The target is a tail terminator, a phage protein that caps the growing tail; the chain used here may be a single domain of it. Its binding site is a face of β-strands bordered by loops, where hydrophobic patches lie among many acidic side chains.

Target sequence: MGDFWLPDAPGVLTGIRIVKEGQPGIRVSDEMPTNRPNRIIIISQVDGRRPNPVQSVHRLLVECWLSKALRSSINIEAWCGEVSSVLRNSAGSLFSGVFSYGWSNQQGPVDFPDPDVTDMDRWQFHGDLTLSTK

Starting design, a 75-residue minibinder: SLAEEVFREAAERAVRYLLTQIIPYANKEVKKAANKFLKAYKKFVKEGGGKASEELLRELREALEEFRRALAAAQ

Computed backbone of the complex, before any changes:
């Protein structure tokens, strides 16, 4: 097996911890639950690399999901910006013993509705979360 | 196996292309196929952290082929 396809599960978990800490009261998960909440952040890893022995880079996809019923109360694009800032502000902090070197190389956010989920909006962005390997 | 490694690298390249070039810019038909492929890829990565099932690999291959066909049709 090549190094590329063995993304560290701790990368997604640390991303979740970072975002939960900066977005209190909002559900953050690595998959959409069967009973979809009105507001949730889904984090997954789409790529990874290890540029040196002490760092791993996790290309995370961050999906901000919002019920269409909440459009008048919450600006989903602005909310994505807040989540992005939480990730950027993680640099220099520990999250359950994992050190964040920061968030970089972001693309998005972009509006990307799921045609199978017609009652919710989704905006998403992706970027590199660089973490300690220990 | 080598065949699995080559396929996984092809899927990764397709996902990078999808996220950077397709989702921001493409028409609805291509985006729909891209969404289906992205869903399959996320399952594959989550479950395949070392032991993806043959069913997940087949699902991912089918979704990738659908995505490639949609791209070709869109020119």
């Amino acid at each position: 097996m090549g190094d590329f396809w063995l993304p560290d599960a701790p990368g997604v978990l640390t991303g979740i911890r970072i975002v939960k800490e900066g977005q209190p009261g909002i559900r953050v998960s690595d998959e959409m639950p069967t009973n979809r909440p009105n507001r949730i952040i889904i984090i997954s890893q789409v790529d990874g690399r290890r540029p040196n022995p002490v760092q791993s880079v996790h290309r995370l996809l961050v999906e901000c999901w919002l019920s269409k019923a909440l459009r008048s109360s919450i600006n989903i694009e602005a909310w994505c910006g807040e989540v992005s800032s939480v990730l950027r502000n993680s640099a220099g902090s520990l999250f359950s013993g994992v050190f964040s070197y920061g968030w970089s190389n972001q693309q998005g956010p972009v509006d990307f509705p799921d045609p199978d989920v017609t009652d919710m909006d989704r905006w998403q962005f992706h970027g590199d979360l660089t973490l300690s390997t220990k | 196996s080598l065949a699995e490694e080559v396929f996984r690298e092809a899927a990764e390249r397709a996902v990078r292309y999808l996220l950077t070039q397709i989702i921001p810019y493409a028409n609805k038909e291509v985006k729909k196929a891209a969404n289906k492929f992205l869903k399959a890829y996320k399952k594959f990565v989550k479950e395949g952290g070392g032991k993806a099932s043959e069913e997940l690999l087949r699902e991912l291959r089918e979704a990738l082929e659908e995505f490639r066909r949609a791209l070709a049709a869109a020119q």

Structures and outcomes alike come from a computer model's assessment of the interface, not from laboratory measurement.

The binder lays helices 1 and 2 across the site. On helix 1, R16 forms a salt bridge with target D47, and T20 rests against target Q107. On helix 2, Y41 hydrogen-bonds to the backbone of target V46, while K39, K42 and K46 pair with acidic target residues. Each trial modifies the best design so far, called the parent, and is compared with it. Substitutions always refer to the binder.

Trial 1 combines L38->S and G49->W. In the parent, L38 of helix 2 lies against target L61, while G49 sits in a loop with no lasting target contact. Predicted binding is far weaker, and both substitutions are dropped. The variant cannot be placed reliably on the target, so its contacts are unknown. A small, polar serine would be a poor partner for L61, but replacing a flexible loop glycine with tryptophan could also disturb the binder.

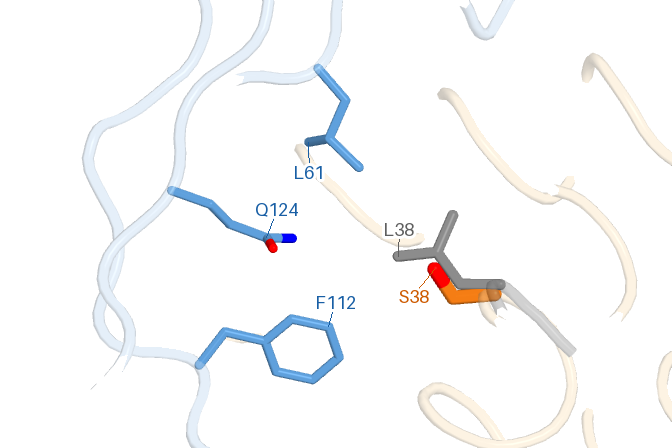
L38->S near target L61, F112 and Q124, with the old side chain in gray, the new one in orange and target residues in blue. In every panel, a dashed line is a polar contact in that particular model; some don't hold up in repeat predictions, and the text doesn't count them.

Trial 2 makes E12->D on helix 1, where the glutamate lies near another negative charge, target D47. The variant scores below the parent and is set aside. Aspartate remains close to D47, so shortening the side chain probably preserves the repulsion while leaving less freedom to turn away.

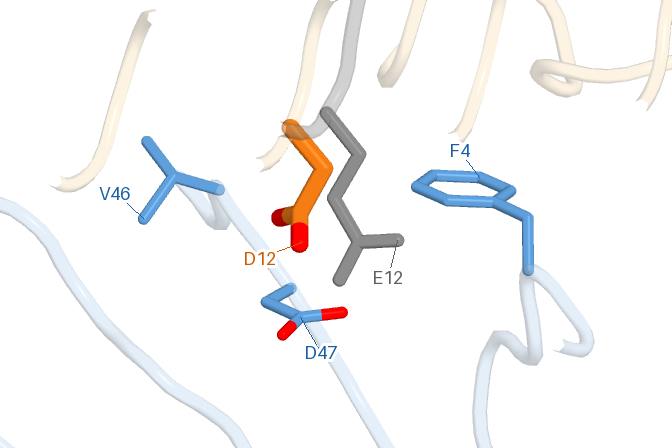
E12->D beside target F4, V46 and D47.

Trial 3 tests R8->D, replacing a helix 1 arginine that rests on target W5. The substitution is expected to hurt, and R8 stays. Aspartate makes no persistent contact with the target. A long, cationic arginine can lie along an indole ring, whereas a short carboxylate likely has neither the reach nor a suitable charge.

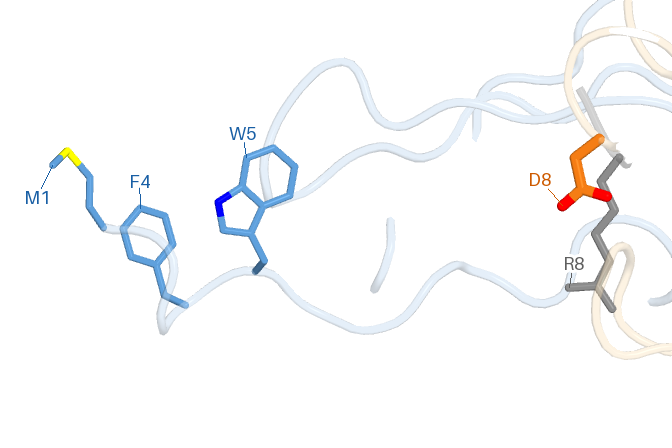
R8->D with target M1, F4 and W5.

Trial 4 pairs V15->A with K42->Y. V15 of helix 1 only grazes target V46; K42 of helix 2 touches target S44 and forms a salt bridge with E63, though it also approaches the target's positive R122. Predicted affinity falls sharply, and the parent is retained. No dependable bound arrangement emerges. Tyrosine cannot keep the salt bridge, and alanine may leave a packing gap, but their effects cannot be separated.

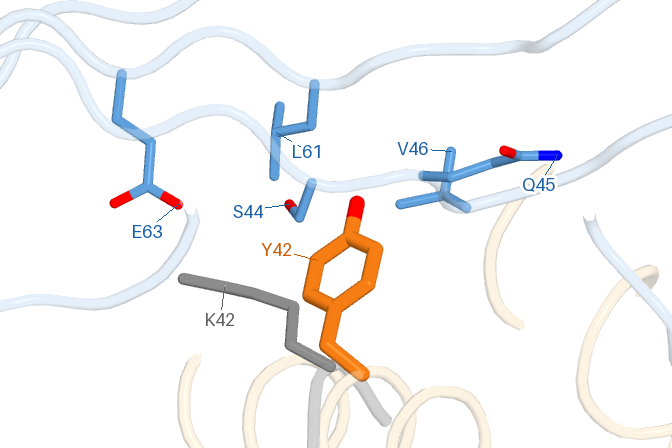
K42->Y overlaid on the parent's pose, near target S44, L61 and E63.

Trial 5 introduces E5->A and V15->K, both on helix 1. E5 has no regular partner on the target, and V15 lies at the edge of target V46. The pair is computed to be strongly unfavorable and is discarded. The complex is too uncertain to inspect. Both variants that replace V15 fare badly, hinting that valine's nonpolar bulk matters, although each carries another substitution.

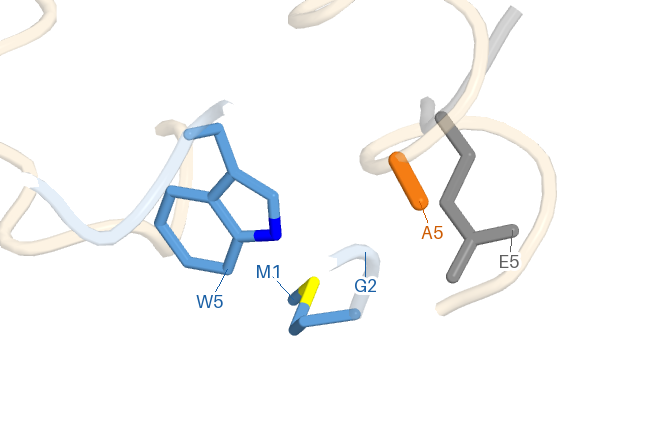
E5->A overlaid on the parent's pose, near target M1, G2 and W5.

Trial 6 makes E12->R, again changing the glutamate that neighbors target D47. Predicted binding is stronger, and this variant becomes the parent. R12 forms a salt bridge with D47 and leans on target F4, although binder L19 loses contact with target V46. Together with the aspartate result, this suggests that charge is decisive here: arginine turns a repulsion into an attraction.

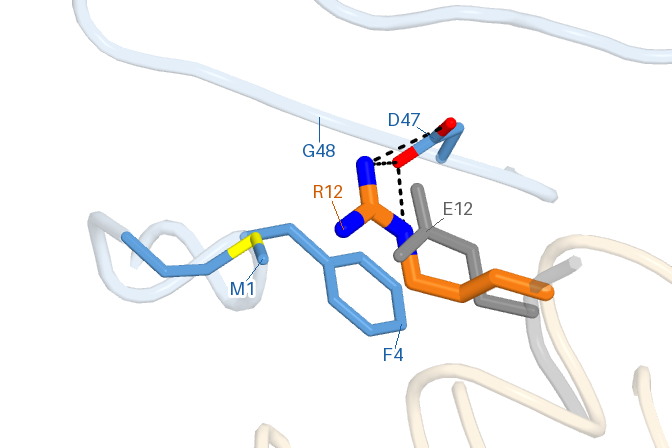
E12->R among target F4, D47 and G48.

Trial 7 combines N35->Y with G50->W. N35 of helix 2 hydrogen-bonds to target D114 and R122 and fits against D114 and P115; the loop residue G50 does not engage the target. The variant scores far below the parent and is not kept. Y35 touches target F112 and P115 but lacks the hydrogen bonds, and W50 finds no partner. Losing those bonds is a plausible cause, though a bulky residue in the loop may contribute.

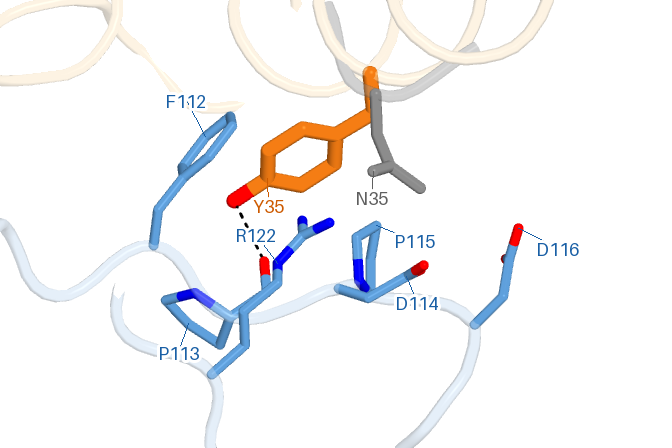
N35->Y with target F112, D114, P115 and R122.

Trial 8 tests L38->K and G50->M, changing the leucine that meets target L61 and the same loop glycine. Predicted affinity drops steeply, so neither is carried forward. The model settles on no reliable placement. As with serine in trial 1, a polar group at position 38 may be ill suited to a hydrophobic patch, but in both cases a loop substitution clouds the inference.

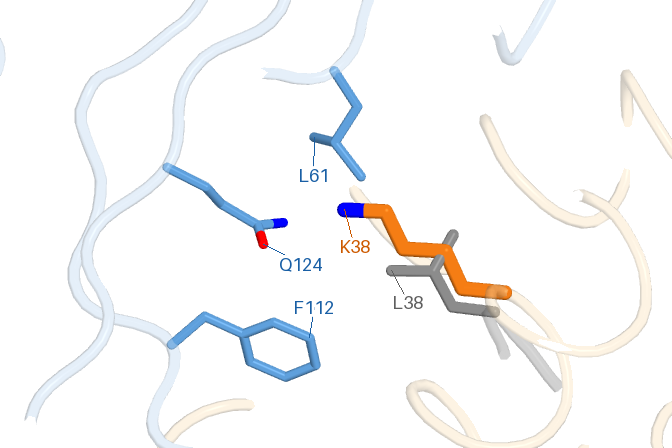
L38->K overlaid on the parent's pose, near target L61, F112 and Q124.

Trial 9 brings together K31->L and G50->A. K31 of helix 2 lies against target F112, while G50 has no sustained target contact. The pair is expected to help, and both substitutions join R12 in the new parent. L31 touches target F112 and P113; A50 stays out of the interface. Elsewhere, binder L19 regains target V46, binder A34 meets F112, and binder N35 exchanges its hydrogen bond to target D114 for one to the P113 backbone. Binder K39 loses its salt bridge to target D116. Leucine plausibly suits the nonpolar rings better than lysine does, but its contribution is not isolated from that of A50.

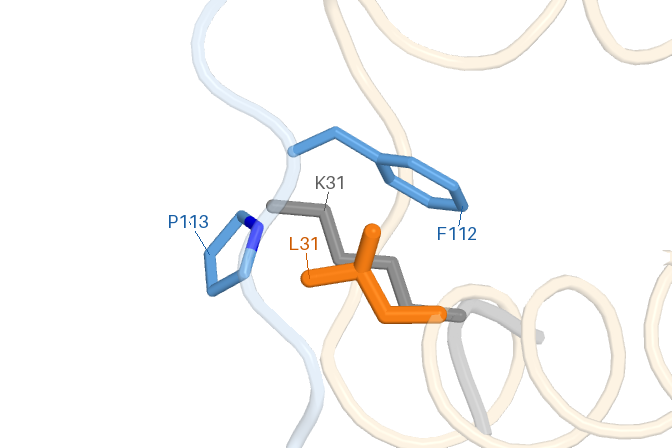
K31->L beside target F112 and P113.

Trial 10 makes L19->V, at a helix 1 position that rests on target V46 and H126. The result is much weaker predicted binding, and leucine stays. Valine still touches H126 and adds a backbone hydrogen bond to it, but no longer contacts V46. It is probably too short to span the patch, and its β-branching is also less suited to a helix.

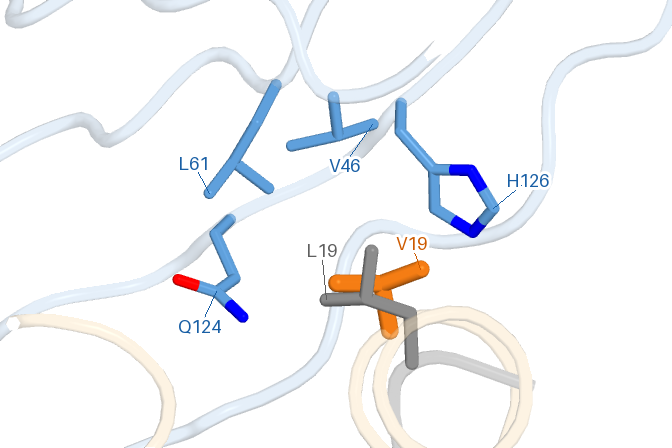
L19->V with target V46, L61, Q124 and H126.

Trial 11 pairs L2->E with I23->L. L2, early in helix 1, makes no consistent target contact, and the loop residue I23 merely brushes target F112. Predicted affinity is essentially unchanged, so the parent stands. L23 now sits against target V110 and F112, while E2 remains unengaged. Either the added packing is worth little or the other substitution offsets it.

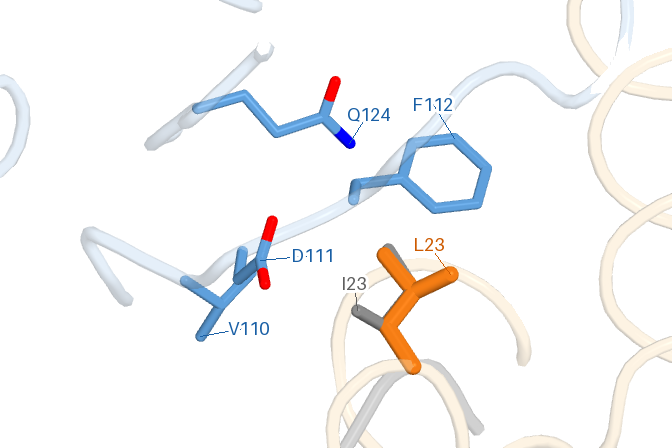
I23->L near target V110, D111, F112 and Q124.

Trial 12 tests I22->V at a helix 1 position with no stable target contact. The variant scores about level with the parent and is not adopted. Valine likewise stays off the target, though binder R16 now approaches the like-charged target R59 and binder A34 loses touch with target F112. Trimming a side chain outside the interface appears to matter little here.

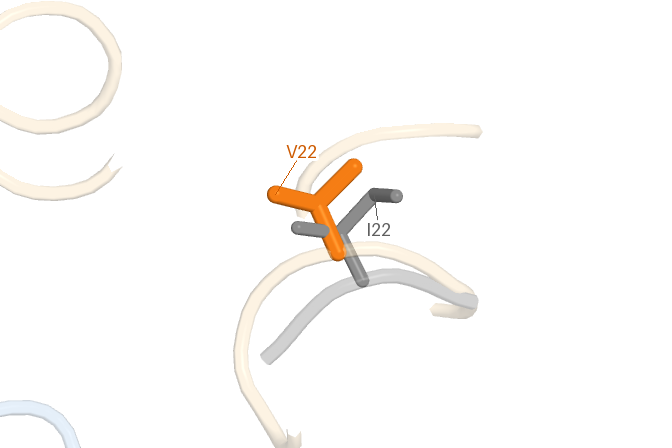
I22->V, with no target residue near enough to be drawn.

Trial 13 makes N35->H. In the current parent, the asparagine touches target F112 and D114 and hydrogen-bonds to target R122 and the P113 backbone. This substitution is computed to be unfavorable, and N35 remains. Histidine bonds to D114 and R122 and adds contact with target P115, but gives up the backbone bond. Binder A34 and L38 also part from F112, and binder K39 loses its salt bridge with D114. Considered alongside tyrosine, histidine suggests that a ring fits this spot less well than a compact amide, even when it can hydrogen-bond.

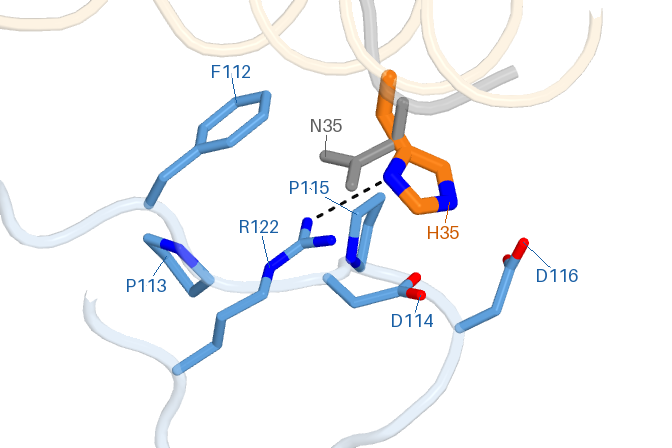
N35->H among target F112, P113, D114 and R122.

Trial 14 introduces L19->F, replacing the leucine that spans target V46 and H126. Predicted binding is far weaker, so the parent is kept. Phenylalanine contacts target L61, Q124 and H126 but not V46. Binder K42 shifts from target S44 to L61, and binder K46 loses its salt bridge with target D30. Since both a smaller and a larger hydrophobic residue forfeit V46, shape seems to matter at position 19 as well as hydrophobicity.

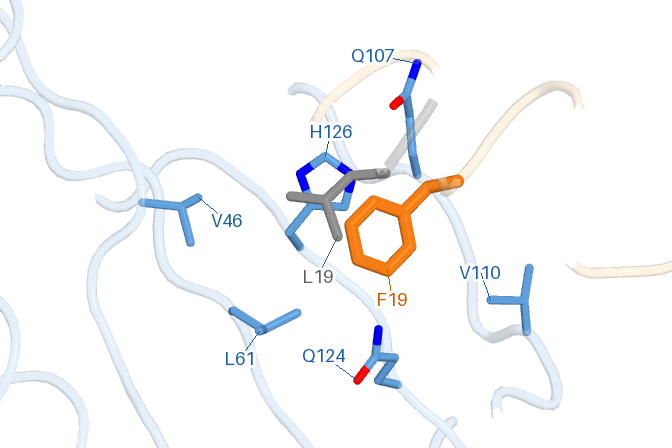
L19->F with target V46, L61, Q124 and H126.

Trial 15 makes A34->W on helix 2, where the alanine's methyl group meets target F112. The substitution is expected to hurt greatly and is rejected. There is no trustworthy model of the complex to explain why. A reasonable inference is that an indole cannot fit where the helix approaches F112 so closely.

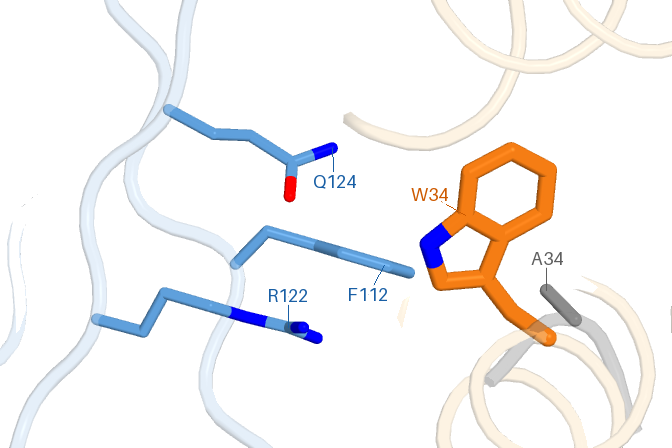
A34->W near target F112, R122 and Q124.

Trial 16 combines A14->S with I23->L. A14 of helix 1 has no settled target contact, and I23 skims target F112. Predicted affinity falls, and neither substitution is kept. L23 lies against F112, while S14 stays clear of the target, so the contacts do not explain the loss. Because I23->L was part of a neutral pair in trial 11, suspicion leans toward serine, which favors helices less than alanine does, though neither was tested alone.

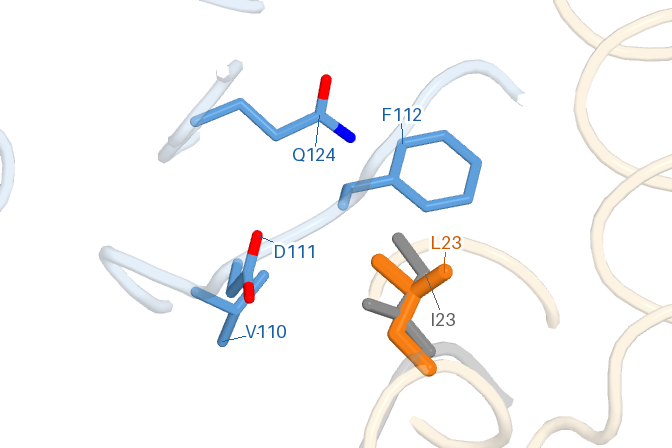
I23->L beside target V110, F112 and Q124.

The best design is therefore that of trial 9, carrying E12->R, K31->L and G50->A. It scores far above the starting design, and its interface is predicted with confidence.

Final sequence: SLAEEVFREAARRAVRYLLTQIIPYANKEVLKAANKFLKAYKKFVKEGGAKASEELLRELREALEEFRRALAAAQ

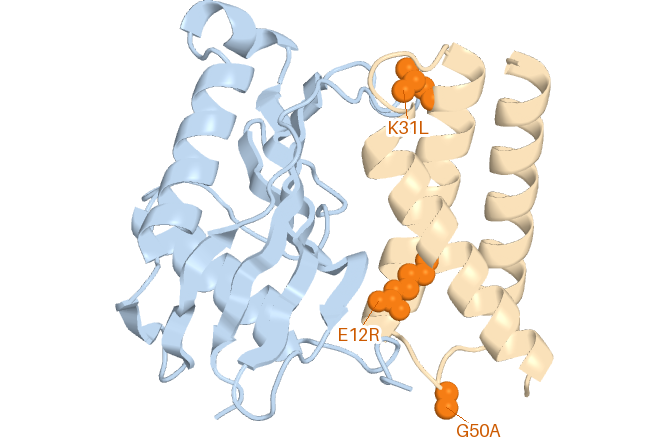
The whole final complex, with the target in pale blue, the binder in pale orange and side chains that differ from the start as orange spheres.

Against this target, the predictions favor closely fitted nonpolar side chains surrounded by positive charge. On binder helix 1, they favor arginine at position 8 against target W5, arginine at 12 joining R16 at target D47, and leucine at 19 spanning target V46 and H126. On helix 2, the preferred design gathers L31, a small A34 and L38 around target F112, with L38 also covering target L61. A compact asparagine at 35 bonds to target R122 and the P113 backbone.

The rest of the modelled interface is less directly tested. Binder K39 pairs with target D114, K42 with target E63, and K46 with target D30 and E31. Binder Y41 engages target V46 and W5, while binder F44 and V45 meet target W5 and F4, respectively.

The predictions disfavor acidic residues at binder positions 8 and 12, a shorter or aromatic side chain at 19, and bulky rings at 34 and 35. Less certainly, since the evidence comes from paired substitutions, they also argue against polar residues at 38 and against replacing V15 or K42.